# Fitting a helical minibinder to a PaaI family thioesterase

The target is a PaaI family thioesterase from Christensenella, and the sequence used here may be just one domain of the protein. The site is a patch of beta strands and a short connecting loop, with a mix of hydrophobic, polar and charged side chains.

Target sequence: MDHQEFIDYFNGHDMFSRKNGIRLTKLGKGFAEAEMDFAPDRTNFMGTMHGGALFTLADVAAGTALISHGSLCVTLNSAINYIRPTSGGKLKAVAREMHCGAKIGVCDVTIFNEGNHVVCTCTYTMYMTGKPLPSGLTSPPAQG

The starting design is a helical minibinder of 81 residues: GSFKYSPEQKENFMRALRRKNKQQLIQIILILMDSIEEHRHGHHHGASEEDYEYLEKMSDEELIKLVIKLDEEDMELELAQ

The two are predicted to dock like this:
Amino acid sequence: MDHQEFIDYFNGHDMFSRKNGIRLTKLGKGFAEAEMDFAPDRTNFMGTMHGGALFTLADVAAGTALISHGSLCVTLNSAINYIRPTSGGKLKAVAREMHCGAKIGVCDVTIFNEGNHVVCTCTYTMYMTGKPLPSGLTSPPAQG
Amino acid sequence: GSFKYSPEQKENFMRALRRKNKQQLIQIILILMDSIEEHRHGHHHGASEEDYEYLEKMSDEELIKLVIKLDEEDMELELAQ
Repeated sequence: MDHQEFIDYFNGHDMFSRKNGIRLTKLGKGFAEAEMDFAPDRTNFMGTMHGGALFTLADVAAGTALISHGSLCVTLNSAINYIRPTSGGKLKAVAREMHCGAKIGVCDVTIFNEGNHVVCTCTYTMYMTGKPLPSGLTSPPAQG
Repeated sequence: GSFKYSPEQKENFMRALRRKNKQQLIQIILILMDSIEEHRHGHHHGASEEDYEYLEKMSDEELIKLVIKLDEEDMELELAQ
């Protein structure tokens, strides 16, 4: 599968990511980058980026990094360290594969702010389902 | 033959596994055991309470070694099909 074609497909069809302002921006074998803008509807009541939003951004990056092997996957477990609060700008998650076996994949994800400071460090463990990526990548995105 | 990860792949996997807590290591082990059972018998039936109790008594290093052994075995069986 062409990586840019998958990026366009994912961004057009993953409704949870779209609603949370998350987009996949780069894809390689065992590698992905995703971005999310700061927005008030993604903050905790103290005005910094919600830990759940950061978790989701990292999860998207980890999952898509492993899907590049041609198998859909789902999250089994993870650990995330919240290093620095953020209250503005764009966040970038960079995912790199640490392992991809027949059933178990592991990715490290780091989230950076616009100043390239570390916001989160994460590890994600994925179950590799063996199911192929969706067909019909030339179909229009679903209306959300 | 036997499937083996390269030394670099194994080192990366080891490093990742050492950052996991015991419950995460056990979760991975049980998934691998189910996958191996399915390959060999065409069927699996999930973890029992005795499986959890046995694994919880193992050290983290013992669990890590078991994960790698099972992961390589699972891959070998996958490639044989």

Nothing here is measured in a lab: both the structures and the outcomes are computed predictions. Each trial makes one or two mutations in the binder and compares the result with the parent, the best design so far.

## The N-terminal loop and helix 2

Trial 1. What happens on mutating tyrosine 5 to histidine? This loop residue rests against the target's His99.

Prediction: The mutation is expected to hurt and is dropped. His5 trades that packing for a hydrogen bond to the backbone of target Cys100, while the binder's Ala16 and Ile31 lose touch with target Val106 and Ile104, respectively. Tyrosine's larger ring may seat the binder better.

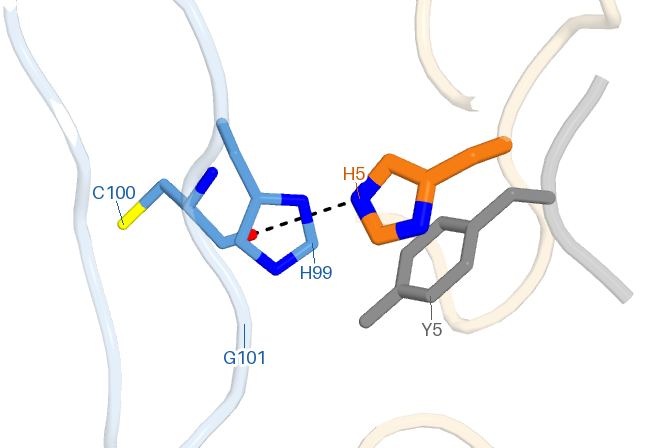
Tyrosine 5 to histidine near target His99 and Cys100, with the old side chain in gray, the new one in orange and target residues in blue. In every panel, a dashed line is a polar contact in that particular model; the text follows the consensus of the predictions, so the two can differ.

Trial 2. In helix 2, Ile31 lies against target Leu76, Ile104 and Tyr127. How does isoleucine 31 to threonine fare?

Prediction: The modelled interaction gets stronger, and this design becomes the parent. Thr31 keeps target Ile104 and Tyr127 but lets go of Leu76. Target Thr123 gains packing from the binder's Arg19 and a hydrogen bond from its Lys20, so the smaller side chain may let the binder settle more favorably on the strands.

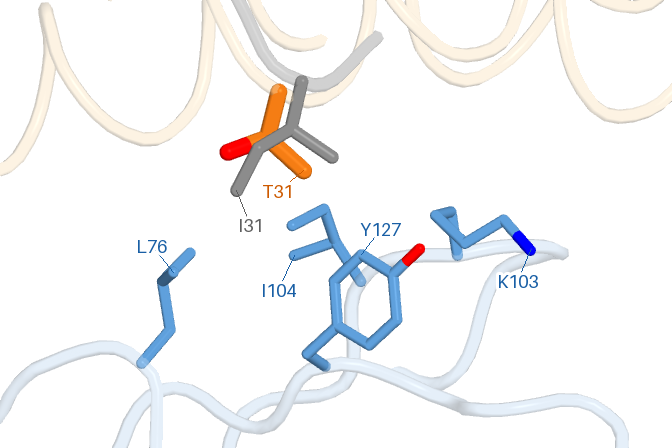
Isoleucine 31 to threonine, with target Leu76, Ile104 and Tyr127.

Trial 3. What about glutamine 27 to glutamate together with isoleucine 28 to leucine, both in helix 2? Gln27 touches target Leu76 and hydrogen bonds to its backbone and to Asn77, while Ile28 sits on target Ile104 and Thr125.

Prediction: The pair comes out behind and is discarded. Glu27 has no lasting contact, Leu28 keeps only target Ile104, and the contacts of the binder's Arg19 and Lys20 shift. A charged glutamate cannot donate hydrogen bonds as glutamine does, a plausible cause, though either mutation could be responsible.

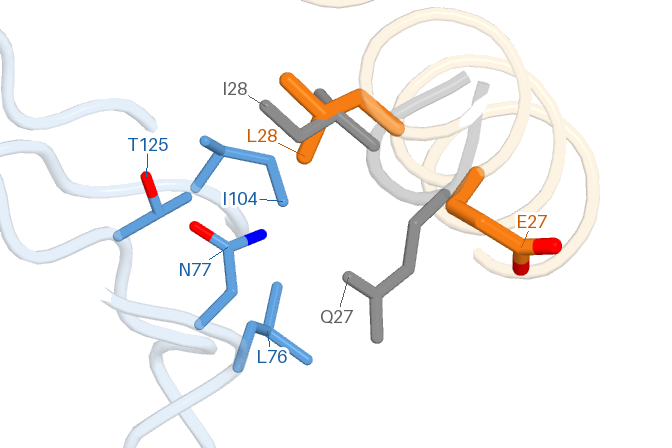
Glutamine 27 to glutamate and isoleucine 28 to leucine, with target Leu76, Asn77, Ile104 and Thr125.

## Helix 1 and its neighbors

Trial 4. In helix 1, Asn12 only grazes target Met98, while Arg19 forms a salt bridge with target Asp108 and leans on Thr123. What comes of asparagine 12 to arginine plus arginine 19 to lysine?

Prediction: Together they are expected to help, and both join Thr31 in the parent. Arg12 lies against target Met98 and hydrogen bonds to the backbone of Glu97, while Lys19 preserves the contacts of the arginine it replaces. The longer reach at position 12 could explain the gain, but neither mutation is tested alone.

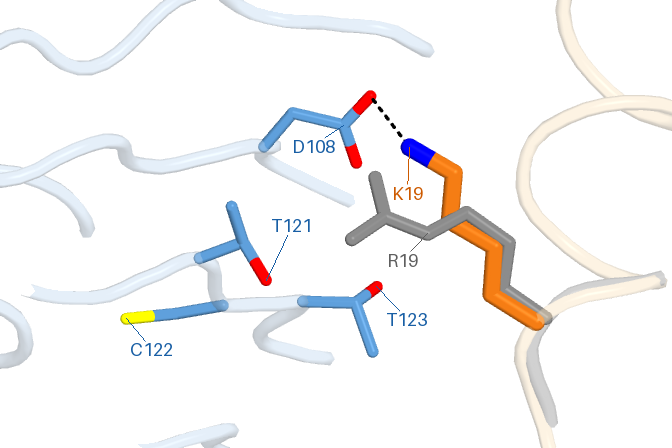
Arginine 19 to lysine, beside target Asp108 and Thr123.

Trial 5. How do lysine 20 to serine and aspartate 51 to threonine fare together? Lys20, in the loop after helix 1, touches target Val106 and hydrogen bonds to Thr123 and Thr125. Asp51, in helix 3, has no stable partner on the target.

Prediction: The modelled interaction is about the same, so the parent stays. Neither new residue holds on to the target, but the binder's Phe13 now reaches target Val106, which may offset the loss of the lysine's contacts.

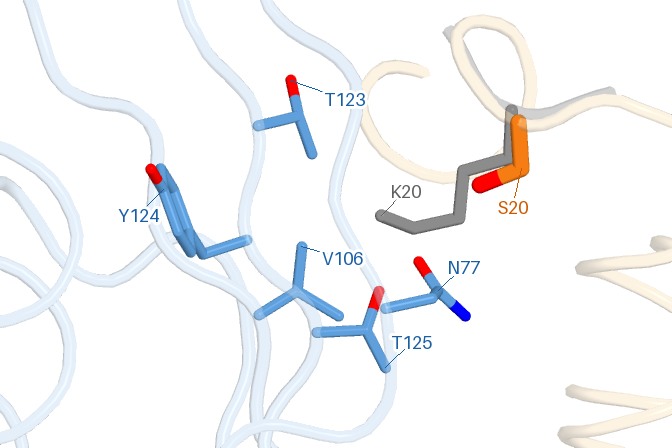
Lysine 20 to serine, with target Val106, Thr123 and Thr125.

Trial 6. Tyr5 meets target His99, and Leu32 in helix 2 meets target Ile104. What follows from tyrosine 5 to lysine with leucine 32 to alanine?

Prediction: This design comes out far behind the parent. Lys5 hydrogen bonds to the backbone of target Cys100 instead of lying against His99, and Ala32 falls short of the target. Giving up both an aromatic and an aliphatic contact probably explains the drop, though each one's share is unknown.

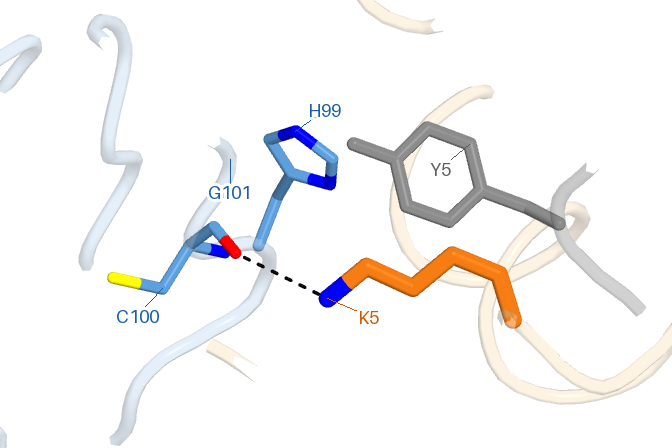
Tyrosine 5 to lysine, near target His99, Cys100 and Gly101.

Trial 7. Phe13 in helix 1 also presses on target His99. What does phenylalanine 13 to tyrosine do?

Prediction: The modelled interaction gets weaker, and phenylalanine stays. Tyr13 still touches target His99, so the contacts do not explain the result. One possibility is that the added hydroxyl is partly buried without a hydrogen bond partner.

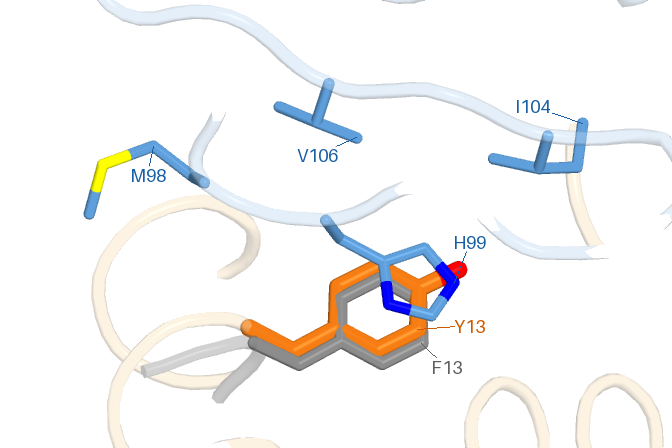
Phenylalanine 13 to tyrosine, among target Met98, His99, Ile104 and Val106.

## From helix 2 to helix 4

Trial 8. What about leucine 30 to phenylalanine, at a helix 2 position with no consistent target contact?

Prediction: The result is roughly level with the parent, which is retained. Phe30 does not engage the target either, so the larger side chain presumably has nothing to add.

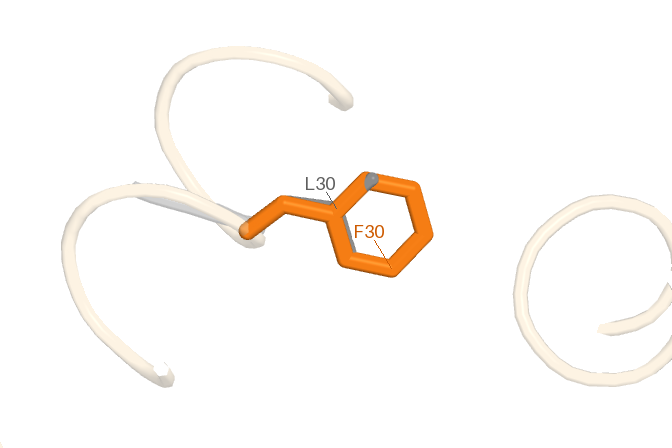
Leucine 30 to phenylalanine, with no target residue close enough to draw.

Trial 9. Asp74 in helix 4 just brushes Ala102 and Lys103 in the target's loop. How does aspartate 74 to asparagine turn out?

Prediction: It is expected to hurt and is not kept. Asn74 settles against target Lys103, but the binder's Thr31 loses target Ile104. Removing a negative charge near a lysine may cost an attraction that needs no close contact.

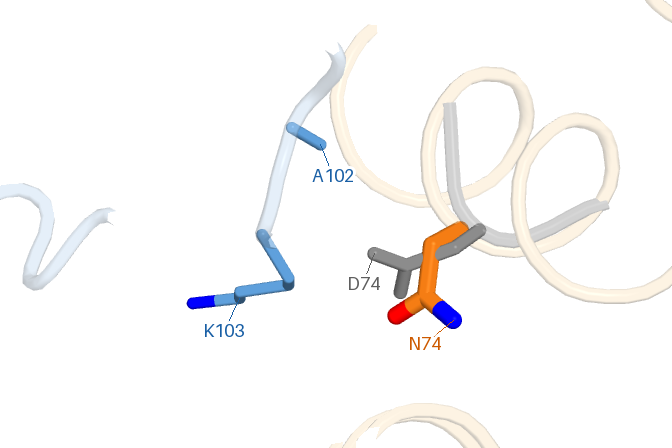
Aspartate 74 to asparagine, beside target Ala102 and Lys103.

Trial 10. What results from arginine 12 to tryptophan with glutamine 27 to valine? Arg12 touches target Met98 and hydrogen bonds to the Glu97 backbone. Gln27 touches target Leu76 and hydrogen bonds to its backbone and to Asn77.

Prediction: The modelled interaction gets much weaker, and the parent stands. Trp12 and Val27 still lie against target Met98 and Leu76, respectively, but the hydrogen bonds at both positions vanish. Hydrophobic contact seems a poor substitute for polar pairing here, although the two effects cannot be separated.

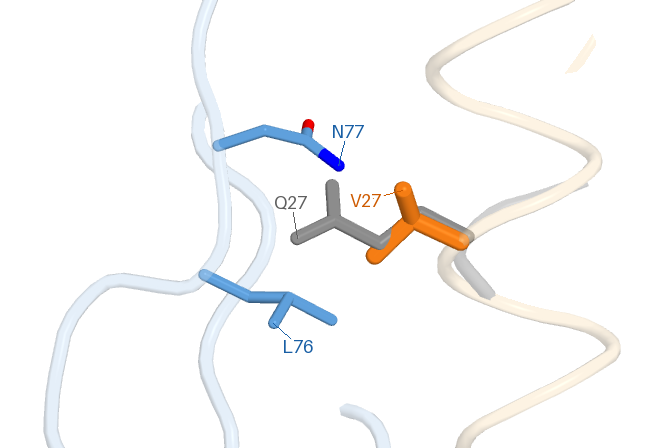
Glutamine 27 to valine, with target Leu76 and Asn77.

Trial 11. Ser48 sits in a binder loop without a regular target partner. What is the effect of serine 48 to threonine?

Prediction: Little changes, and serine remains. Thr48 also stays off the target, so its extra methyl group is probably irrelevant to the interface.

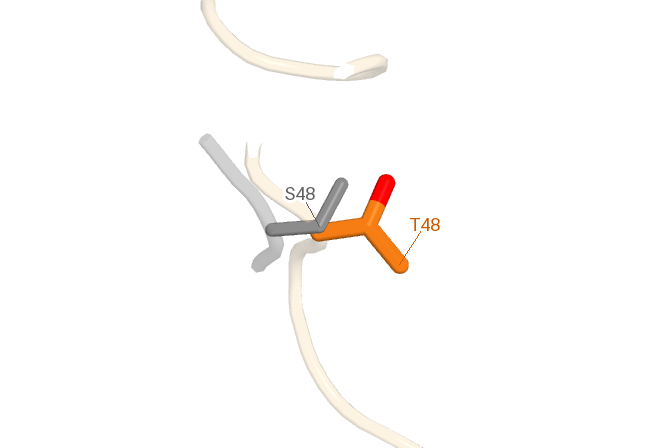
Serine 48 to threonine, with no target residue near enough to show.

Trial 12. Ile28 covers target Ile104 and Thr125, while Met75 in helix 4 lies over target Gly101 and Ala102. How does isoleucine 28 to leucine combine with methionine 75 to threonine?

Prediction: The combination is expected to hurt greatly and is set aside. Leu28 keeps both partners. Thr75 touches target Ala102 and hydrogen bonds to its backbone but misses Gly101, and the binder's Lys20 loses target Val106. Methionine's reach, isoleucine's shape or both may matter, and the new hydrogen bond does not rescue the design.

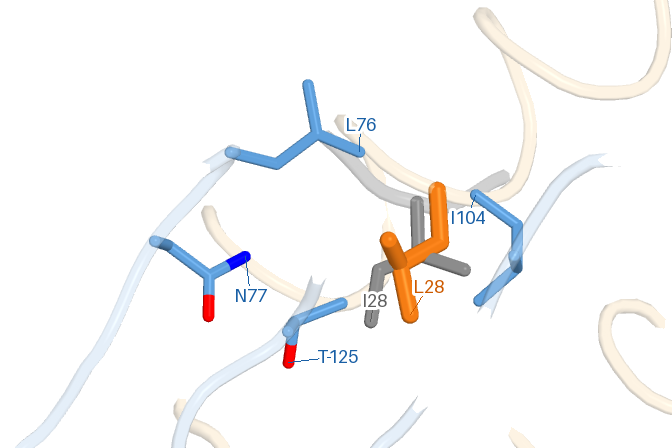
Isoleucine 28 to leucine, with target Leu76, Asn77, Ile104 and Thr125.

## Around helices 1 and 4

Trial 13. What happens with tyrosine 5 to leucine, replacing the ring that rests on target His99?

Prediction: Leucine comes out behind, so tyrosine is retained. Leu5 still touches target His99, and the contacts alone give no explanation. A broad aromatic face may suit the flat histidine ring better, which would also fit the histidine and lysine variants.

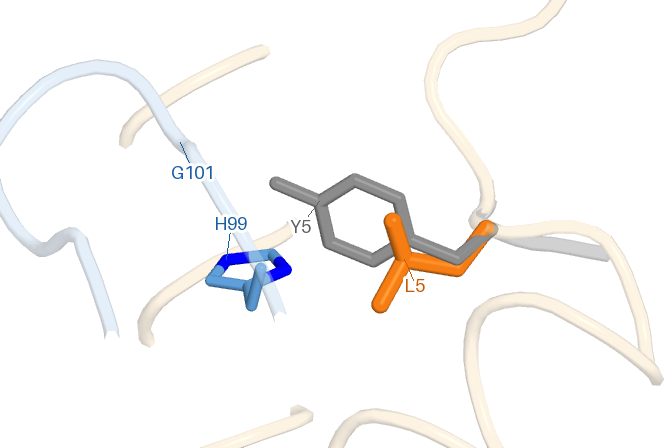
Tyrosine 5 to leucine, beside target His99 and Gly101.

Trial 14. Next door in the binder's loop, Lys4 makes no sustained target contact. What does reversing its charge, lysine 4 to glutamate, do?

Prediction: The modelled interaction holds about steady, and the parent is unchanged. Glu4 finds no partner either, suggesting that charge counts for little at this spot.

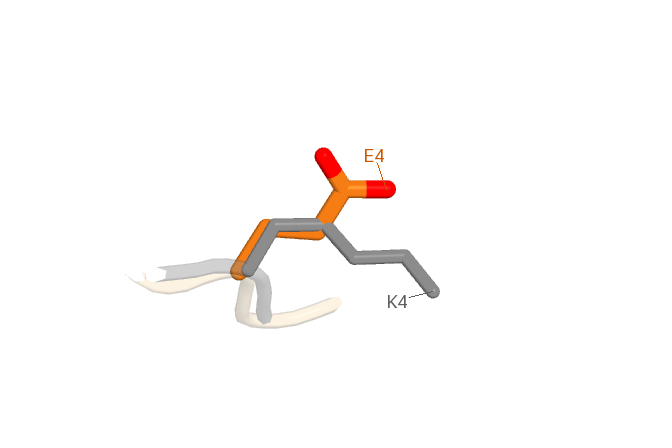
Lysine 4 to glutamate, with no target residue within drawing range.

Trial 15. How about proline 7 to glutamate? Pro7 lies early in helix 1 and has no firm contact with the target.

Prediction: It is essentially a tie, and proline stays. Glu7 does not engage the target, and the start of a helix generally accommodates either residue, which may be why little changes.

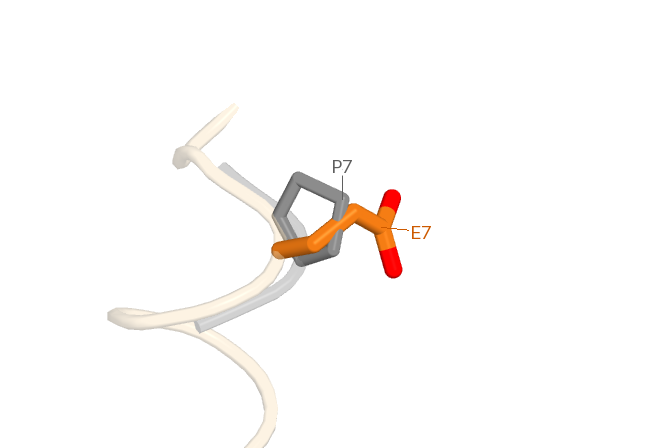
Proline 7 to glutamate, with no target residue close enough to appear.

Trial 16. Lys65 in helix 4 lacks a stable target contact. What comes of lysine 65 to glutamate?

Prediction: The mutation is expected to make little difference and is not carried forward. Glu65 likewise has no target partner, so the reversed charge is probably too remote to matter.

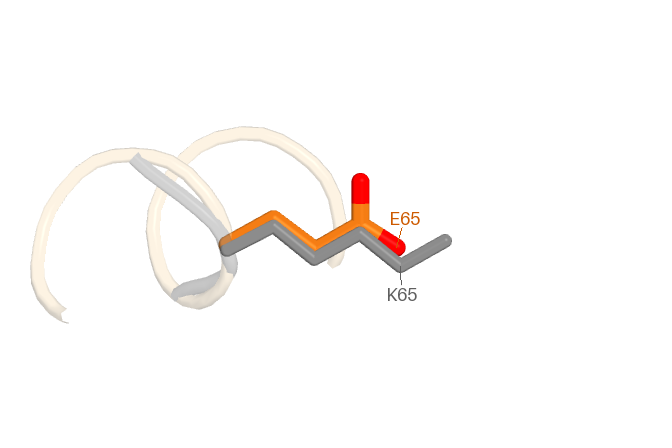
Lysine 65 to glutamate, with no target residue near enough to include.

Trial 17. Phe13 and Asp71, from helices 1 and 4, both touch target His99, and Asp71 also hydrogen bonds to it. What follows from phenylalanine 13 to isoleucine plus aspartate 71 to proline?

Prediction: The variant comes out far behind and is dropped. It cannot be placed reliably on the target, so its contacts are unknown. Proline may disrupt helix 4 and cannot supply aspartate's hydrogen bond, while isoleucine removes an aromatic ring. Either mutation could contribute.

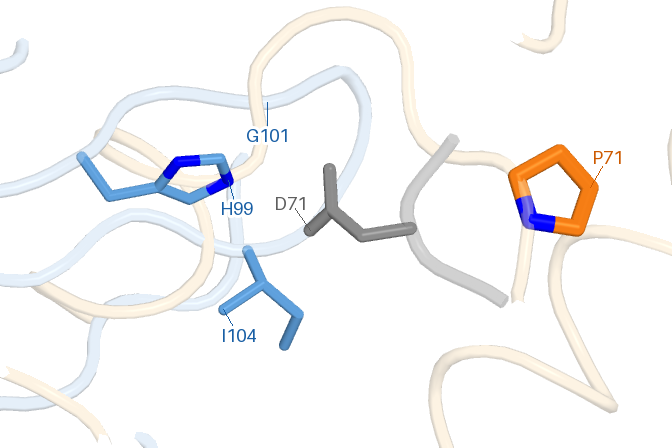
Aspartate 71 to proline, with the variant laid onto the parent's pose near target His99, Gly101 and Ile104.

Trial 18. What about lysine 20 to tyrosine? Lys20 lies against target Val106 and hydrogen bonds to Thr123 and Thr125.

Prediction: The modelled interaction gets weaker, and lysine stays. Tyr20 rests on target Thr123 and hydrogen bonds to Thr125, while the binder's Phe13 picks up target Val106. In helix 2, Gln24 switches its hydrogen bond from the target's Ser78 backbone to Asn77, and Gln27 loses its bond to the target's Leu76 backbone. Since serine is tolerated here in trial 5, the likelier problem is a bulky ring nudging helix 2 out of position.

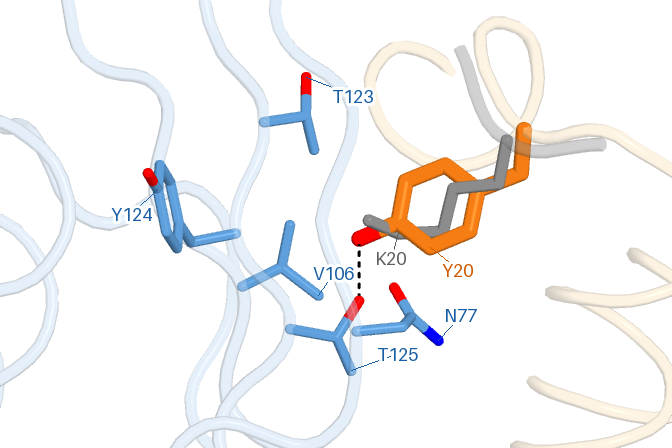
Lysine 20 to tyrosine, with target Asn77, Val106, Thr123 and Thr125.

## What this target wants from a binder

The best design is the one from trial 4, carrying asparagine 12 to arginine, arginine 19 to lysine and isoleucine 31 to threonine. It comes out far ahead of the start in the prediction, and its interface is modelled with confidence.

Final sequence: GSFKYSPEQKERFMRALRKKNKQQLIQIILTLMDSIEEHRHGHHHGASEEDYEYLEKMSDEELIKLVIKLDEEDMELELAQ

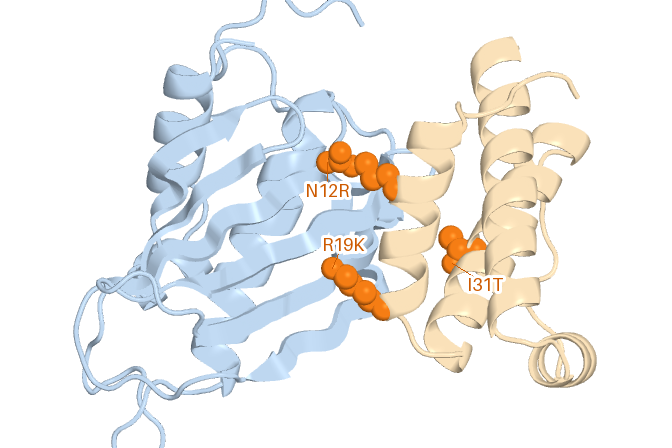
The whole final complex, with the target in pale blue, the binder in pale orange and side chains that differ from the start as orange spheres.

The predictions favor surrounding target His99 with the binder's aromatic Tyr5 and Phe13 and its hydrogen bonding Asp71. Around target Ile104, they favor hydrophobic Ile28 and Leu32 beside a smaller threonine at position 31. By the target's loop, they favor a negative charge at binder position 74 and a long, flexible Met75.

Along the strands, the favored side chains are polar. The binder's Arg12, Gln24 and Gln27 hydrogen bond to the target's backbone, and its Lys19 pairs with target Asp108. Support for positions 12, 19, 27, 28, 32, 71 and 75 comes only from paired mutations, and Gln24 is never varied, so those preferences are less certain.

The predictions argue against replacing the tyrosine ring at position 5, adding a hydroxyl at 13, putting a bulky ring at 20 or neutralizing 74. More tentatively, they disfavor giving up the hydrogen bond donors at 12 and 27, shortening the side chains at 32 and 75, and placing proline inside helix 4. The mutations tried at binder positions 4, 7, 30, 48, 51 and 65, which make no lasting target contact, leave the predicted interaction about where it is.